# Redesigning a Nanobody Interface Against an NAD(P)H Azoreductase

The target is the NAD(P)H azoreductase of Amycolatopsis sp. CA-230715, and the binder is a nanobody; each is numbered sequentially along the chain shown.

Target sequence: MRPGAFAYNTIRLWGETIRRESVVRSPYGDARIAPMHEADIAAVAVTALLDDGHAGAKYVLTGPESLSQREQVEIIGKATGRTIRFEELTEEQAERDGVPTMPLDYLRSAVGAPAEILPTIAEVTGRPARTFAEWAEDHAGDFR

Starting nanobody sequence: EVQLVESGGGLVQAGGSLRLSCVASGIDFGLLGMAWYRQPPGNERDWVATIIGDVLEYADSVKGRFTVSRDNAKNTLYLQMNSLEPEDTATYYCWDLFEDIWGQGTLVTVSS

Backbone model:
Amino acid sequence: MRPGAFAYNTIRLWGETIRRESVVRSPYGDARIAPMHEADIAAVAVTALLDDGHAGAKYVLTGPESLSQREQVEIIGKATGRTIRFEELTEEQAERDGVPTMPLDYLRSAVGAPAEILPTIAEVTGRPARTFAEWAEDHAGDFR
Amino acid sequence: EVQLVESGGGLVQAGGSLRLSCVASGIDFGLLGMAWYRQPPGNERDWVATIIGDVLEYADSVKGRFTVSRDNAKNTLYLQMNSLEPEDTATYYCWDLFEDIWGQGTLVTVSS
């Protein structure tokens, strides 16, 4: 499986500052990705293990929605009942302050167009891919 | 470039415990999807455990005895192995599902 953006990454990147300050600080607030729920990734992985005759095949996975980082923060806010500020940084500010981010070249390339949406999770698992809002509800406790 | 390095293997008596570590470097997206596999001497590589986000899965042969955990601050995946049996003797590998890379392995020998 090739990495897409896991919704789970937002806990590592944003969890501490959301819990402590109700804020996310990041460059490229308008960068768009298609976040994936880890349960969908696990279901695809289980299918690949059971279908050992597909050894070496790689699934290219995306979540079901093109969302900016700002939109993701807003959805987490709704799930937690918190108003979470998004503070836009430059790359220089993020590097200087040691702010955890997705790779900067990845974020930079994700500005200006919708993220690609693929049907792969649904095709492999037989179920619609879970939304980021569903993910945020499942993980609201990680941001409180 | 992603690299995985396993450590913590060695010789242990049956009933004993070991903790294996897999340190990742060069990762772009964190330790999101990782697995442990093992290769007993003269046999094929067998799946042991998978961790994807918070979702954990274990092979039946190790359930209740082995535990996977992760320390994202150190980019380290752990395999805690308790109640070891001679059948657990193998080279243990960590695997990154998304980069499709393996470590070089760490040998665990469980003596009777």

The structures and outcomes below are all computed: each verdict rests on how a structure prediction model scored the interface, not on an assay.

## Glutamate 57 to leucine

The first variant changed glutamate 57, in CDR2, to leucine. The mutation was predicted to be beneficial, and the variant became the current lead. Glu57 had no steady contact with the target, whereas Leu57 packed against the target's Val46. A likely reason is that a nonpolar side chain suits valine better than a charged one. Elsewhere, the backbone of the nanobody's Phe29 gained a hydrogen bond to the target's Arg12.

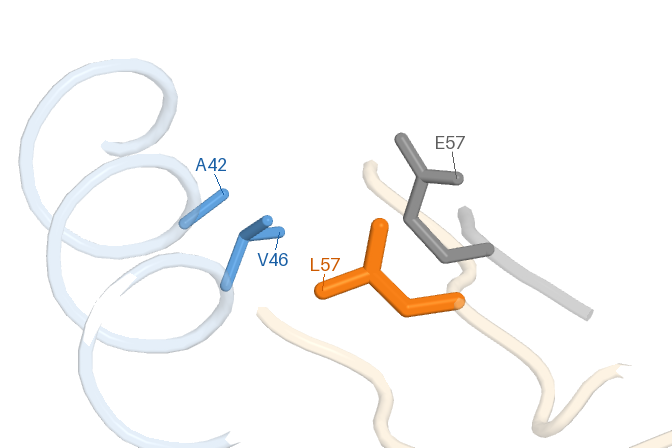
Glutamate 57 to leucine, with the old side chain in gray, the new one in orange and the target's Ala42 and Val46 in blue. These views use one predicted model apiece and draw its polar contacts as dashes; only those that persist from model to model count as bonds in the text.

## Phenylalanine 29 to tyrosine, with isoleucine 52 to valine

This variant paired a CDR1 mutation, phenylalanine 29 to tyrosine, with a CDR2 mutation, isoleucine 52 to valine. The modelled interaction got weaker, and the current lead stayed in place. Phe29 had packed against the target's Pro3, Gly4, Met102 and Pro103, and Ile52 against its Phe6, Glu38, Ile41 and Ala42. Neither new side chain could be placed with confidence. Valine is smaller than isoleucine and may have filled its site less well, but the pair does not show which mutation did the harm.

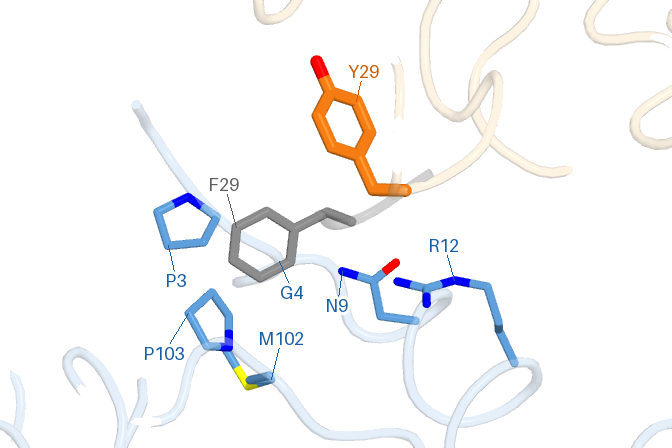
Phenylalanine 29 to tyrosine, near the target's Pro3, Gly4, Asn9, Arg12, Met102 and Pro103.

## Threonine 50 to leucine

Here threonine 50, in CDR2, became leucine. The modelled interaction got stronger, making this variant the current lead. The contacts do not account for the gain. Thr50 had only grazed the target's Ala55, and Leu50 made an equally faint contact with its Ala45. Meanwhile the nanobody's Leu57 lost its packing on Val46, and its Asp54 came close to the target's Glu38, a pairing of like charges.

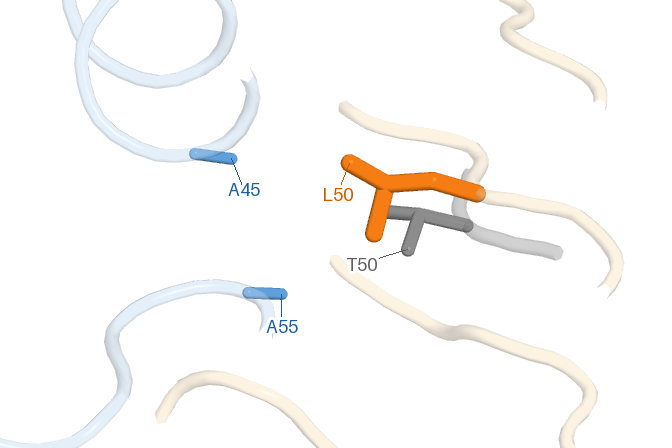
Threonine 50 to leucine, beside the target's Ala45 and Ala55.

## Aspartate 100 to glutamate

The next variant replaced aspartate 100, in CDR3, with glutamate. This mutation was predicted to be deleterious, so the current lead was kept. Asp100 had packed against the target's Ala57; Glu100 touched Ala57 and Met1 only lightly. Both side chains are negatively charged, so the greater length of glutamate is the likelier cause.

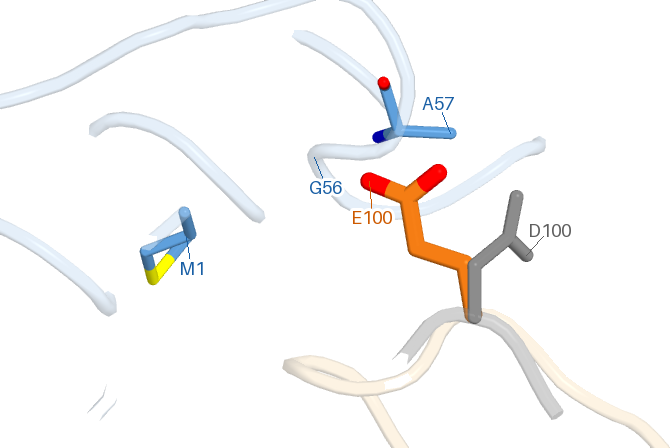
Aspartate 100 to glutamate, near the target's Met1, Gly56 and Ala57.

## Phenylalanine 98 to leucine

Phenylalanine 98, also in CDR3, was changed to leucine. The modelled interaction weakened, and the current lead did not change. Both side chains packed against the target's Pro3 and Phe6, so the list of contacts does not explain the loss. Leucine lacks the aromatic ring of phenylalanine, which may have mattered in this setting.

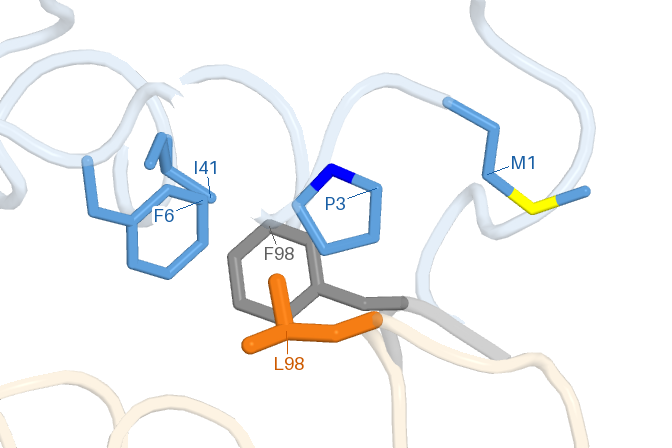
Phenylalanine 98 to leucine, facing the target's Met1, Pro3, Phe6 and Ile41.

## Phenylalanine 29 to tyrosine, with leucine 32 to glutamate

Two CDR1 mutations were combined: phenylalanine 29 to tyrosine and leucine 32 to glutamate. Together they were predicted to be deleterious, and the current lead stood. Tyr29 kept its packing on the target's Pro3 and its backbone hydrogen bond to Arg12, but lost Gly4, Met102 and Pro103. Leu32 had packed on the target's Phe6; Glu32 lay against Phe6 and Tyr8. The nanobody's Asp54 lost its hydrogen bond to Tyr8 and its closeness to the like-charged Asp142. A charged side chain against Phe6 is a plausible weakness, though the pair does not isolate it.

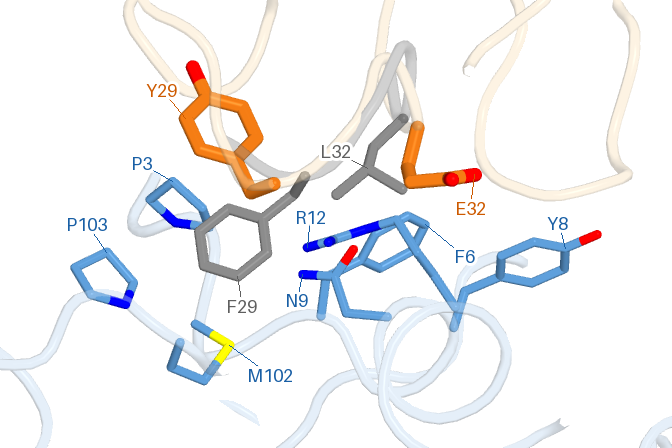
Phenylalanine 29 to tyrosine and leucine 32 to glutamate, near the target's Pro3, Phe6, Tyr8, Asn9, Arg12, Met102 and Pro103.

## Leucine 97 to glutamine

In CDR3, leucine 97 was exchanged for glutamine. The mutation was predicted to be strongly deleterious, leaving the current lead unchanged. Leu97 had made light contact with the target's Ile41, Ala55 and Ala57, all nonpolar. Gln97 had no reliable modelled position. Its polar side chain was probably a poor match for that surface.

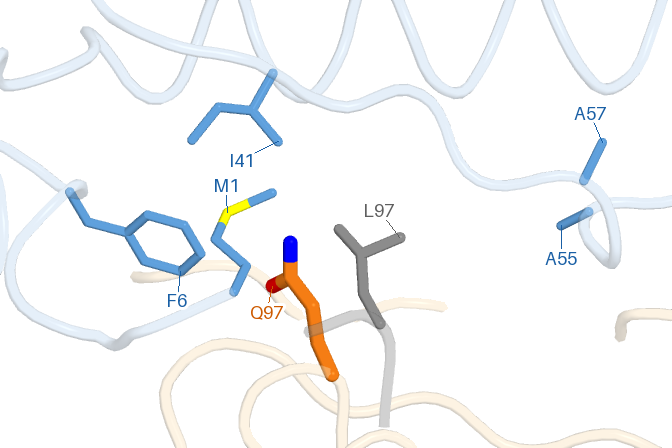
Leucine 97 to glutamine, near the target's Met1, Phe6, Ile41, Ala55 and Ala57.

## Aspartate 54 to isoleucine

This variant turned aspartate 54, in CDR2, into isoleucine. The modelled interaction became far weaker, and the current lead was retained. Asp54 had packed on the target's Tyr8 and hydrogen-bonded to it, despite sitting near the like-charged Glu38 and Asp142. Ile54 could not be placed confidently. Its side chain cannot form hydrogen bonds, which may be why it was a poor substitute.

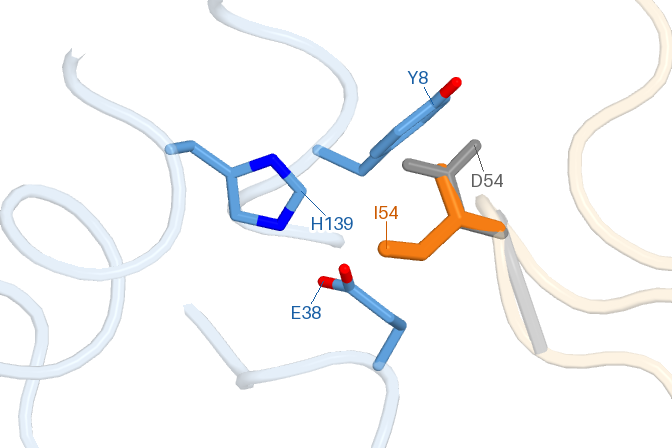
Aspartate 54 to isoleucine, near the target's Tyr8, Glu38 and His139.

## Isoleucine 52 to proline, with glycine 53 to valine

Two neighbouring CDR2 mutations were made together: isoleucine 52 to proline and glycine 53 to valine. They were predicted to be strongly deleterious, and the current lead held. Ile52 had packed on the target's Phe6, Glu38, Ile41 and Ala42, while Gly53 had brushed Phe6, Tyr8 and Glu38. Neither replacement had a dependable modelled position. Proline restricts the backbone and valine adds bulk, so either could have disturbed the loop; the pair does not separate them.

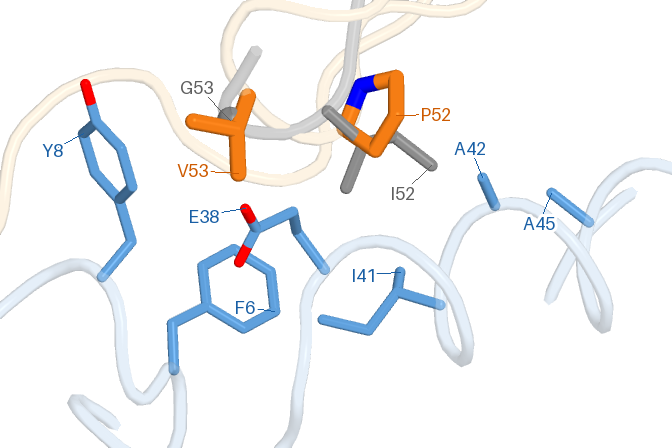
Isoleucine 52 to proline and glycine 53 to valine, near the target's Phe6, Tyr8, Glu38, Ile41, Ala42 and Ala45.

## Valine 55 to isoleucine, with leucine 97 to phenylalanine

A CDR2 mutation, valine 55 to isoleucine, was joined to a CDR3 mutation, leucine 97 to phenylalanine. The pair was predicted to be beneficial and gave a new current lead. Val55 had packed on the target's Ala42; Ile55 also reached Glu38 and Ala39. Leu97's light touches gave way to Phe97 packing on Ile41 and Ala45. These larger nonpolar side chains probably covered more of the target, though their shares of the gain are unknown. The improvement came even though Asp54 lost its hydrogen bond to Tyr8, along with its closeness to Asp142.

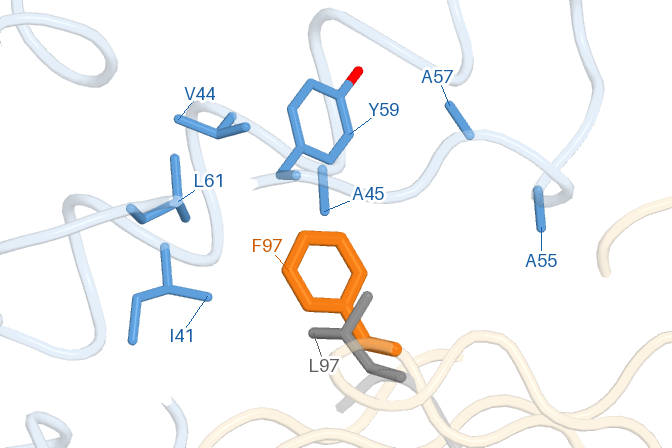
Leucine 97 to phenylalanine, near the target's Ile41, Val44, Ala45, Ala55, Ala57, Tyr59 and Leu61.

## Phenylalanine 29 to leucine, leucine 32 to methionine, leucine 50 to isoleucine and aspartate 54 to tyrosine

This variant carried two mutations in CDR1, phenylalanine 29 to leucine and leucine 32 to methionine, and two in CDR2, leucine 50 to isoleucine and aspartate 54 to tyrosine. The modelled interaction got much weaker, and the current lead remained. Leu29 kept the backbone hydrogen bond to the target's Arg12 but lost Pro3 and Gly4. Met32 gave up Pro3 and Asn9 while gaining Tyr8. Ile50 packed on Leu49, and Tyr54 on Tyr8 and His139. Since contacts were gained as well as lost, they do not settle the cause. Losing the charge of Asp54 is one candidate among four mutations.

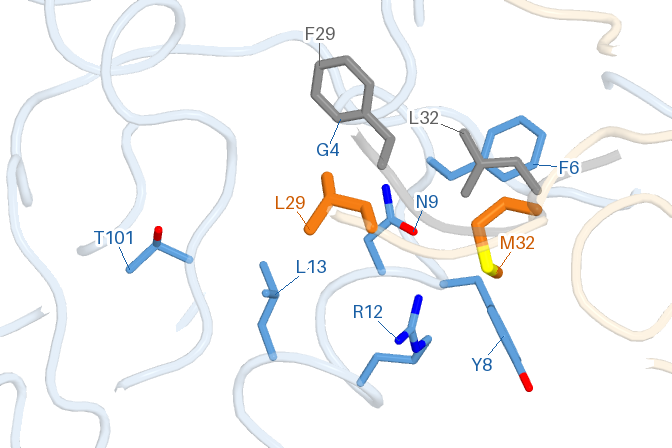
Phenylalanine 29 to leucine and leucine 32 to methionine, near the target's Gly4, Phe6, Tyr8, Asn9, Arg12, Leu13 and Thr101.

## Phenylalanine 29 to tyrosine

Phenylalanine 29 was now changed to tyrosine alone. The mutation was predicted to be neutral, so the current lead was not replaced. Tyr29 still packed on the target's Pro3 but lost Gly4, Met102, Pro103 and the backbone hydrogen bond to Arg12. The nanobody's Asp28 also lost its packing on Pro103. Those losses would suggest a weaker interface, so the contacts do not explain the even result; the retained aromatic ring may have helped.

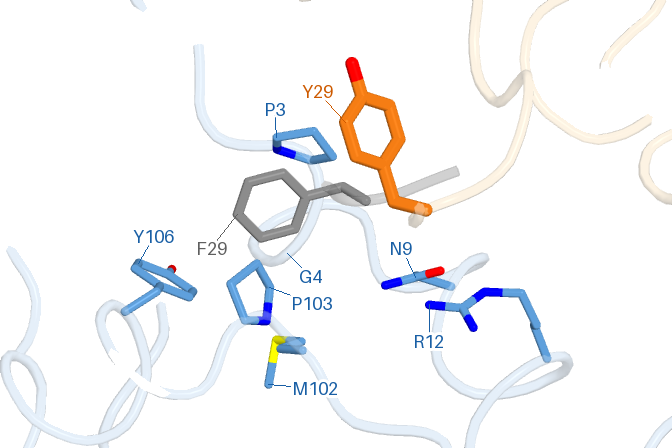
Phenylalanine 29 to tyrosine, near the target's Pro3, Gly4, Asn9, Arg12, Met102, Pro103 and Tyr106.

## Aspartate 28 to phenylalanine, phenylalanine 29 to methionine, leucine 32 to valine and phenylalanine 97 to tyrosine

Three CDR1 mutations, aspartate 28 to phenylalanine, phenylalanine 29 to methionine and leucine 32 to valine, were combined with phenylalanine 97 to tyrosine in CDR3. The set made no clear difference to the modelled interaction, and the current lead stayed. Phe28 spread over the target's Pro3, Thr101, Met102 and Pro103, and Tyr97 added Met1 to Ile41 and Ala45. Against this, Met29 left Pro3, Gly4, Met102 and Pro103, and Val32 left Pro3 and Asn9. Gains and losses may have roughly cancelled.

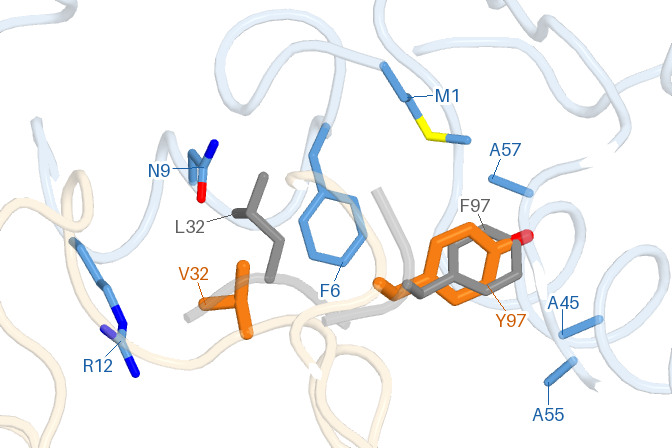
Phenylalanine 97 to tyrosine and leucine 32 to valine, near the target's Met1, Phe6, Asn9, Arg12, Ala45, Ala55 and Ala57.

## Phenylalanine 98 to isoleucine

Phenylalanine 98 was changed to isoleucine with nothing else altered. The variant was predicted to be far worse than the current lead, which was kept. Ile98 still packed on the target's Met1, Pro3 and Phe6 but lost Ile41, and the neighbouring Phe97 lost Ile41 too. The smaller side chain probably left that part of the target less well covered. A regained hydrogen bond between Asp54 and Tyr8 did not make up for it.

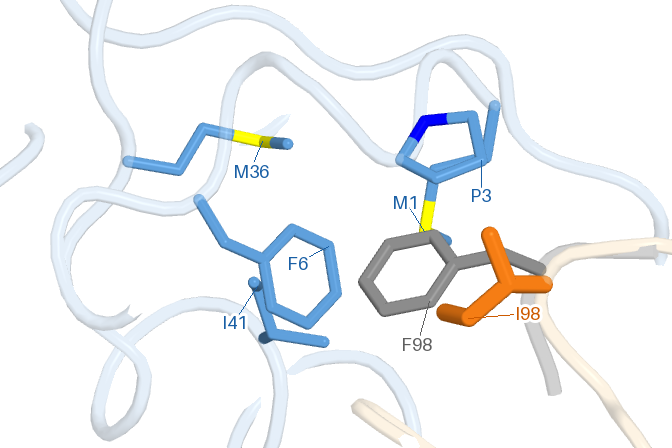
Phenylalanine 98 to isoleucine, near the target's Met1, Pro3, Phe6, Met36 and Ile41.

## Aspartate 100 to serine

Aspartate 100 was replaced by serine. This was predicted to be strongly deleterious, and the current lead survived. Asp100 had only brushed the target's Ala57, and Ser100 made no steady contact. So faint a contact hardly explains so large a drop; the lost negative charge may have contributed.

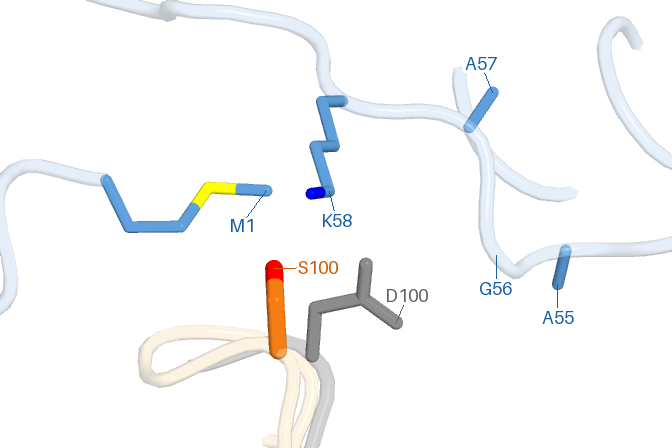
Aspartate 100 to serine, near the target's Met1, Ala55, Gly56, Ala57 and Lys58.

## Aspartate 28 to glutamate, phenylalanine 29 to tyrosine, phenylalanine 97 to methionine and phenylalanine 98 to isoleucine

This variant joined two CDR1 mutations, aspartate 28 to glutamate and phenylalanine 29 to tyrosine, to two in CDR3, phenylalanine 97 to methionine and phenylalanine 98 to isoleucine. The combination was predicted to be beneficial and became the current lead. The backbones of Glu28 and Tyr29 both hydrogen-bonded to the target's Arg12, and Tyr29 kept Pro3. Met97 packed on Met1 and Ile41. Ile98 packed on Arg2, Pro3 and Phe6, and shared a backbone-to-backbone hydrogen bond with Met1. Isoleucine 98 had done badly beside Phe97, so its effect appears to depend on its companions. Perhaps Met97 covered the Ile41 surface that Ile98 left, but the set does not prove it.

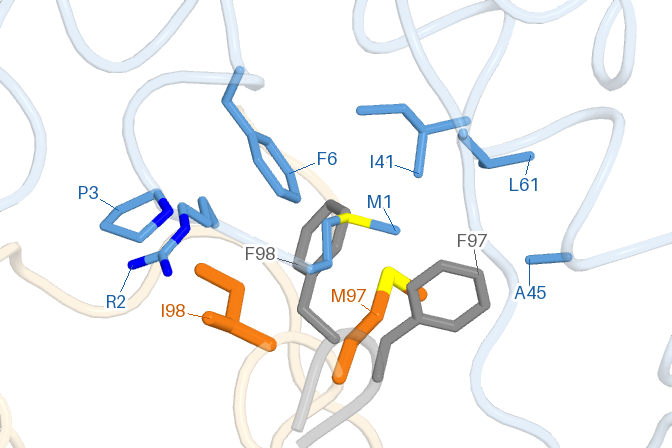
Phenylalanine 98 to isoleucine and phenylalanine 97 to methionine, near the target's Met1, Arg2, Pro3, Phe6, Ile41, Ala45 and Leu61.

## Glycine 53 to phenylalanine

Glycine 53, in CDR2, became phenylalanine. The modelled interaction got much weaker, and the current lead was unchanged. Gly53 had barely met the target's Tyr8, whereas Phe53 packed on Phe6, Tyr8 and Glu38. Yet Leu32 lost Asn9 and Ile52 lost Glu38, which suggests that the bulky ring displaced its neighbours.

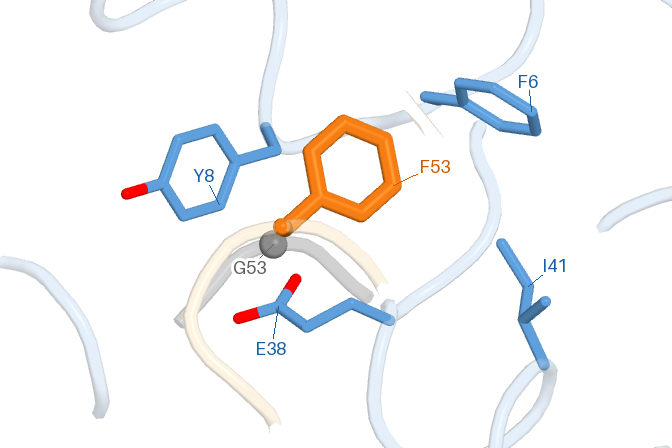
Glycine 53 to phenylalanine, near the target's Phe6, Tyr8, Glu38 and Ile41.

## Isoleucine 52 to tryptophan

Isoleucine 52 was changed to tryptophan. The mutation was predicted to be strongly deleterious, and the current lead was retained. Ile52 had packed on the target's Glu38, Ile41 and Ala42; Trp52 had no trustworthy modelled position. Tryptophan was probably too large for the space.

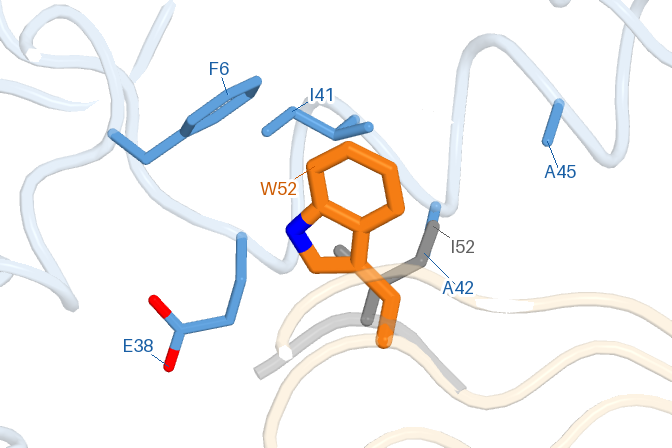
Isoleucine 52 to tryptophan, near the target's Phe6, Glu38, Ile41, Ala42 and Ala45.

## The best design

The overall best was the variant carrying Glu28, Tyr29, Met97 and Ile98, together with the earlier Leu50, Ile55 and Leu57. Its modelled interaction was far stronger than that of the starting nanobody.

Final nanobody sequence: EVQLVESGGGLVQAGGSLRLSCVASGIEYGLLGMAWYRQPPGNERDWVALIIGDILLYADSVKGRFTVSRDNAKNTLYLQMNSLEPEDTATYYCWDMIEDIWGQGTLVTVSS

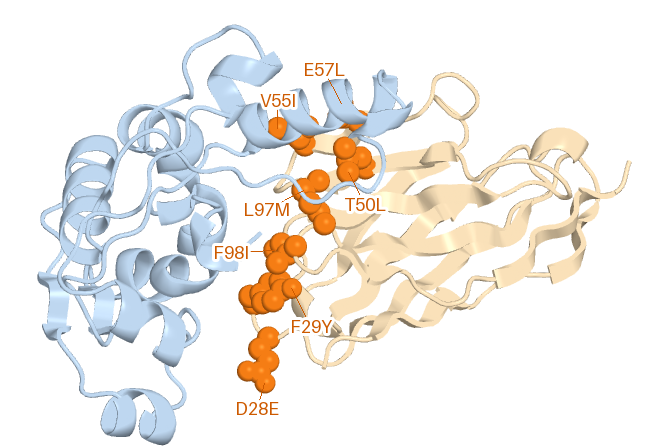
The whole final complex, with the target in pale blue, the nanobody in pale orange and the side chains that differ from the start as orange spheres.

## What this target wants from a binder

The predictions favor a mostly nonpolar CDR2 and CDR3 surface against the target's Met1, Pro3, Phe6, Ile41 and Ala42. At position 52 they favor isoleucine: tryptophan alone was far worse, and valine and proline failed in pairs. Leucine helped at positions 50 and 57, each tested alone. Isoleucine 55 looks favorable, but arrived with another mutation.

Positions 97 and 98 are best chosen together. Position 97 accepted phenylalanine or methionine in improved combinations, while polar glutamine was strongly disfavored. At position 98, isoleucine was poor beside Phe97 but part of the best design beside Met97.

Two aspartates deserve keeping. Asp54 lies against the target's Tyr8, and isoleucine there was far worse, even though Glu38 is a like-charged neighbor. Asp100 touches little, yet both glutamate and serine weakened the prediction. Gly53 should stay small, since phenylalanine was far worse and valine failed in a pair.

CDR1 seems more forgiving. Tyrosine at position 29 was neutral alone, and its backbone can bond to Arg12. Leucine 32 is the safe choice against Phe6, though its alternatives were tried only in combinations. The chief things to avoid are a polar side chain at 97, the loss of aspartate at 54 or 100, and added bulk at 52 or 53.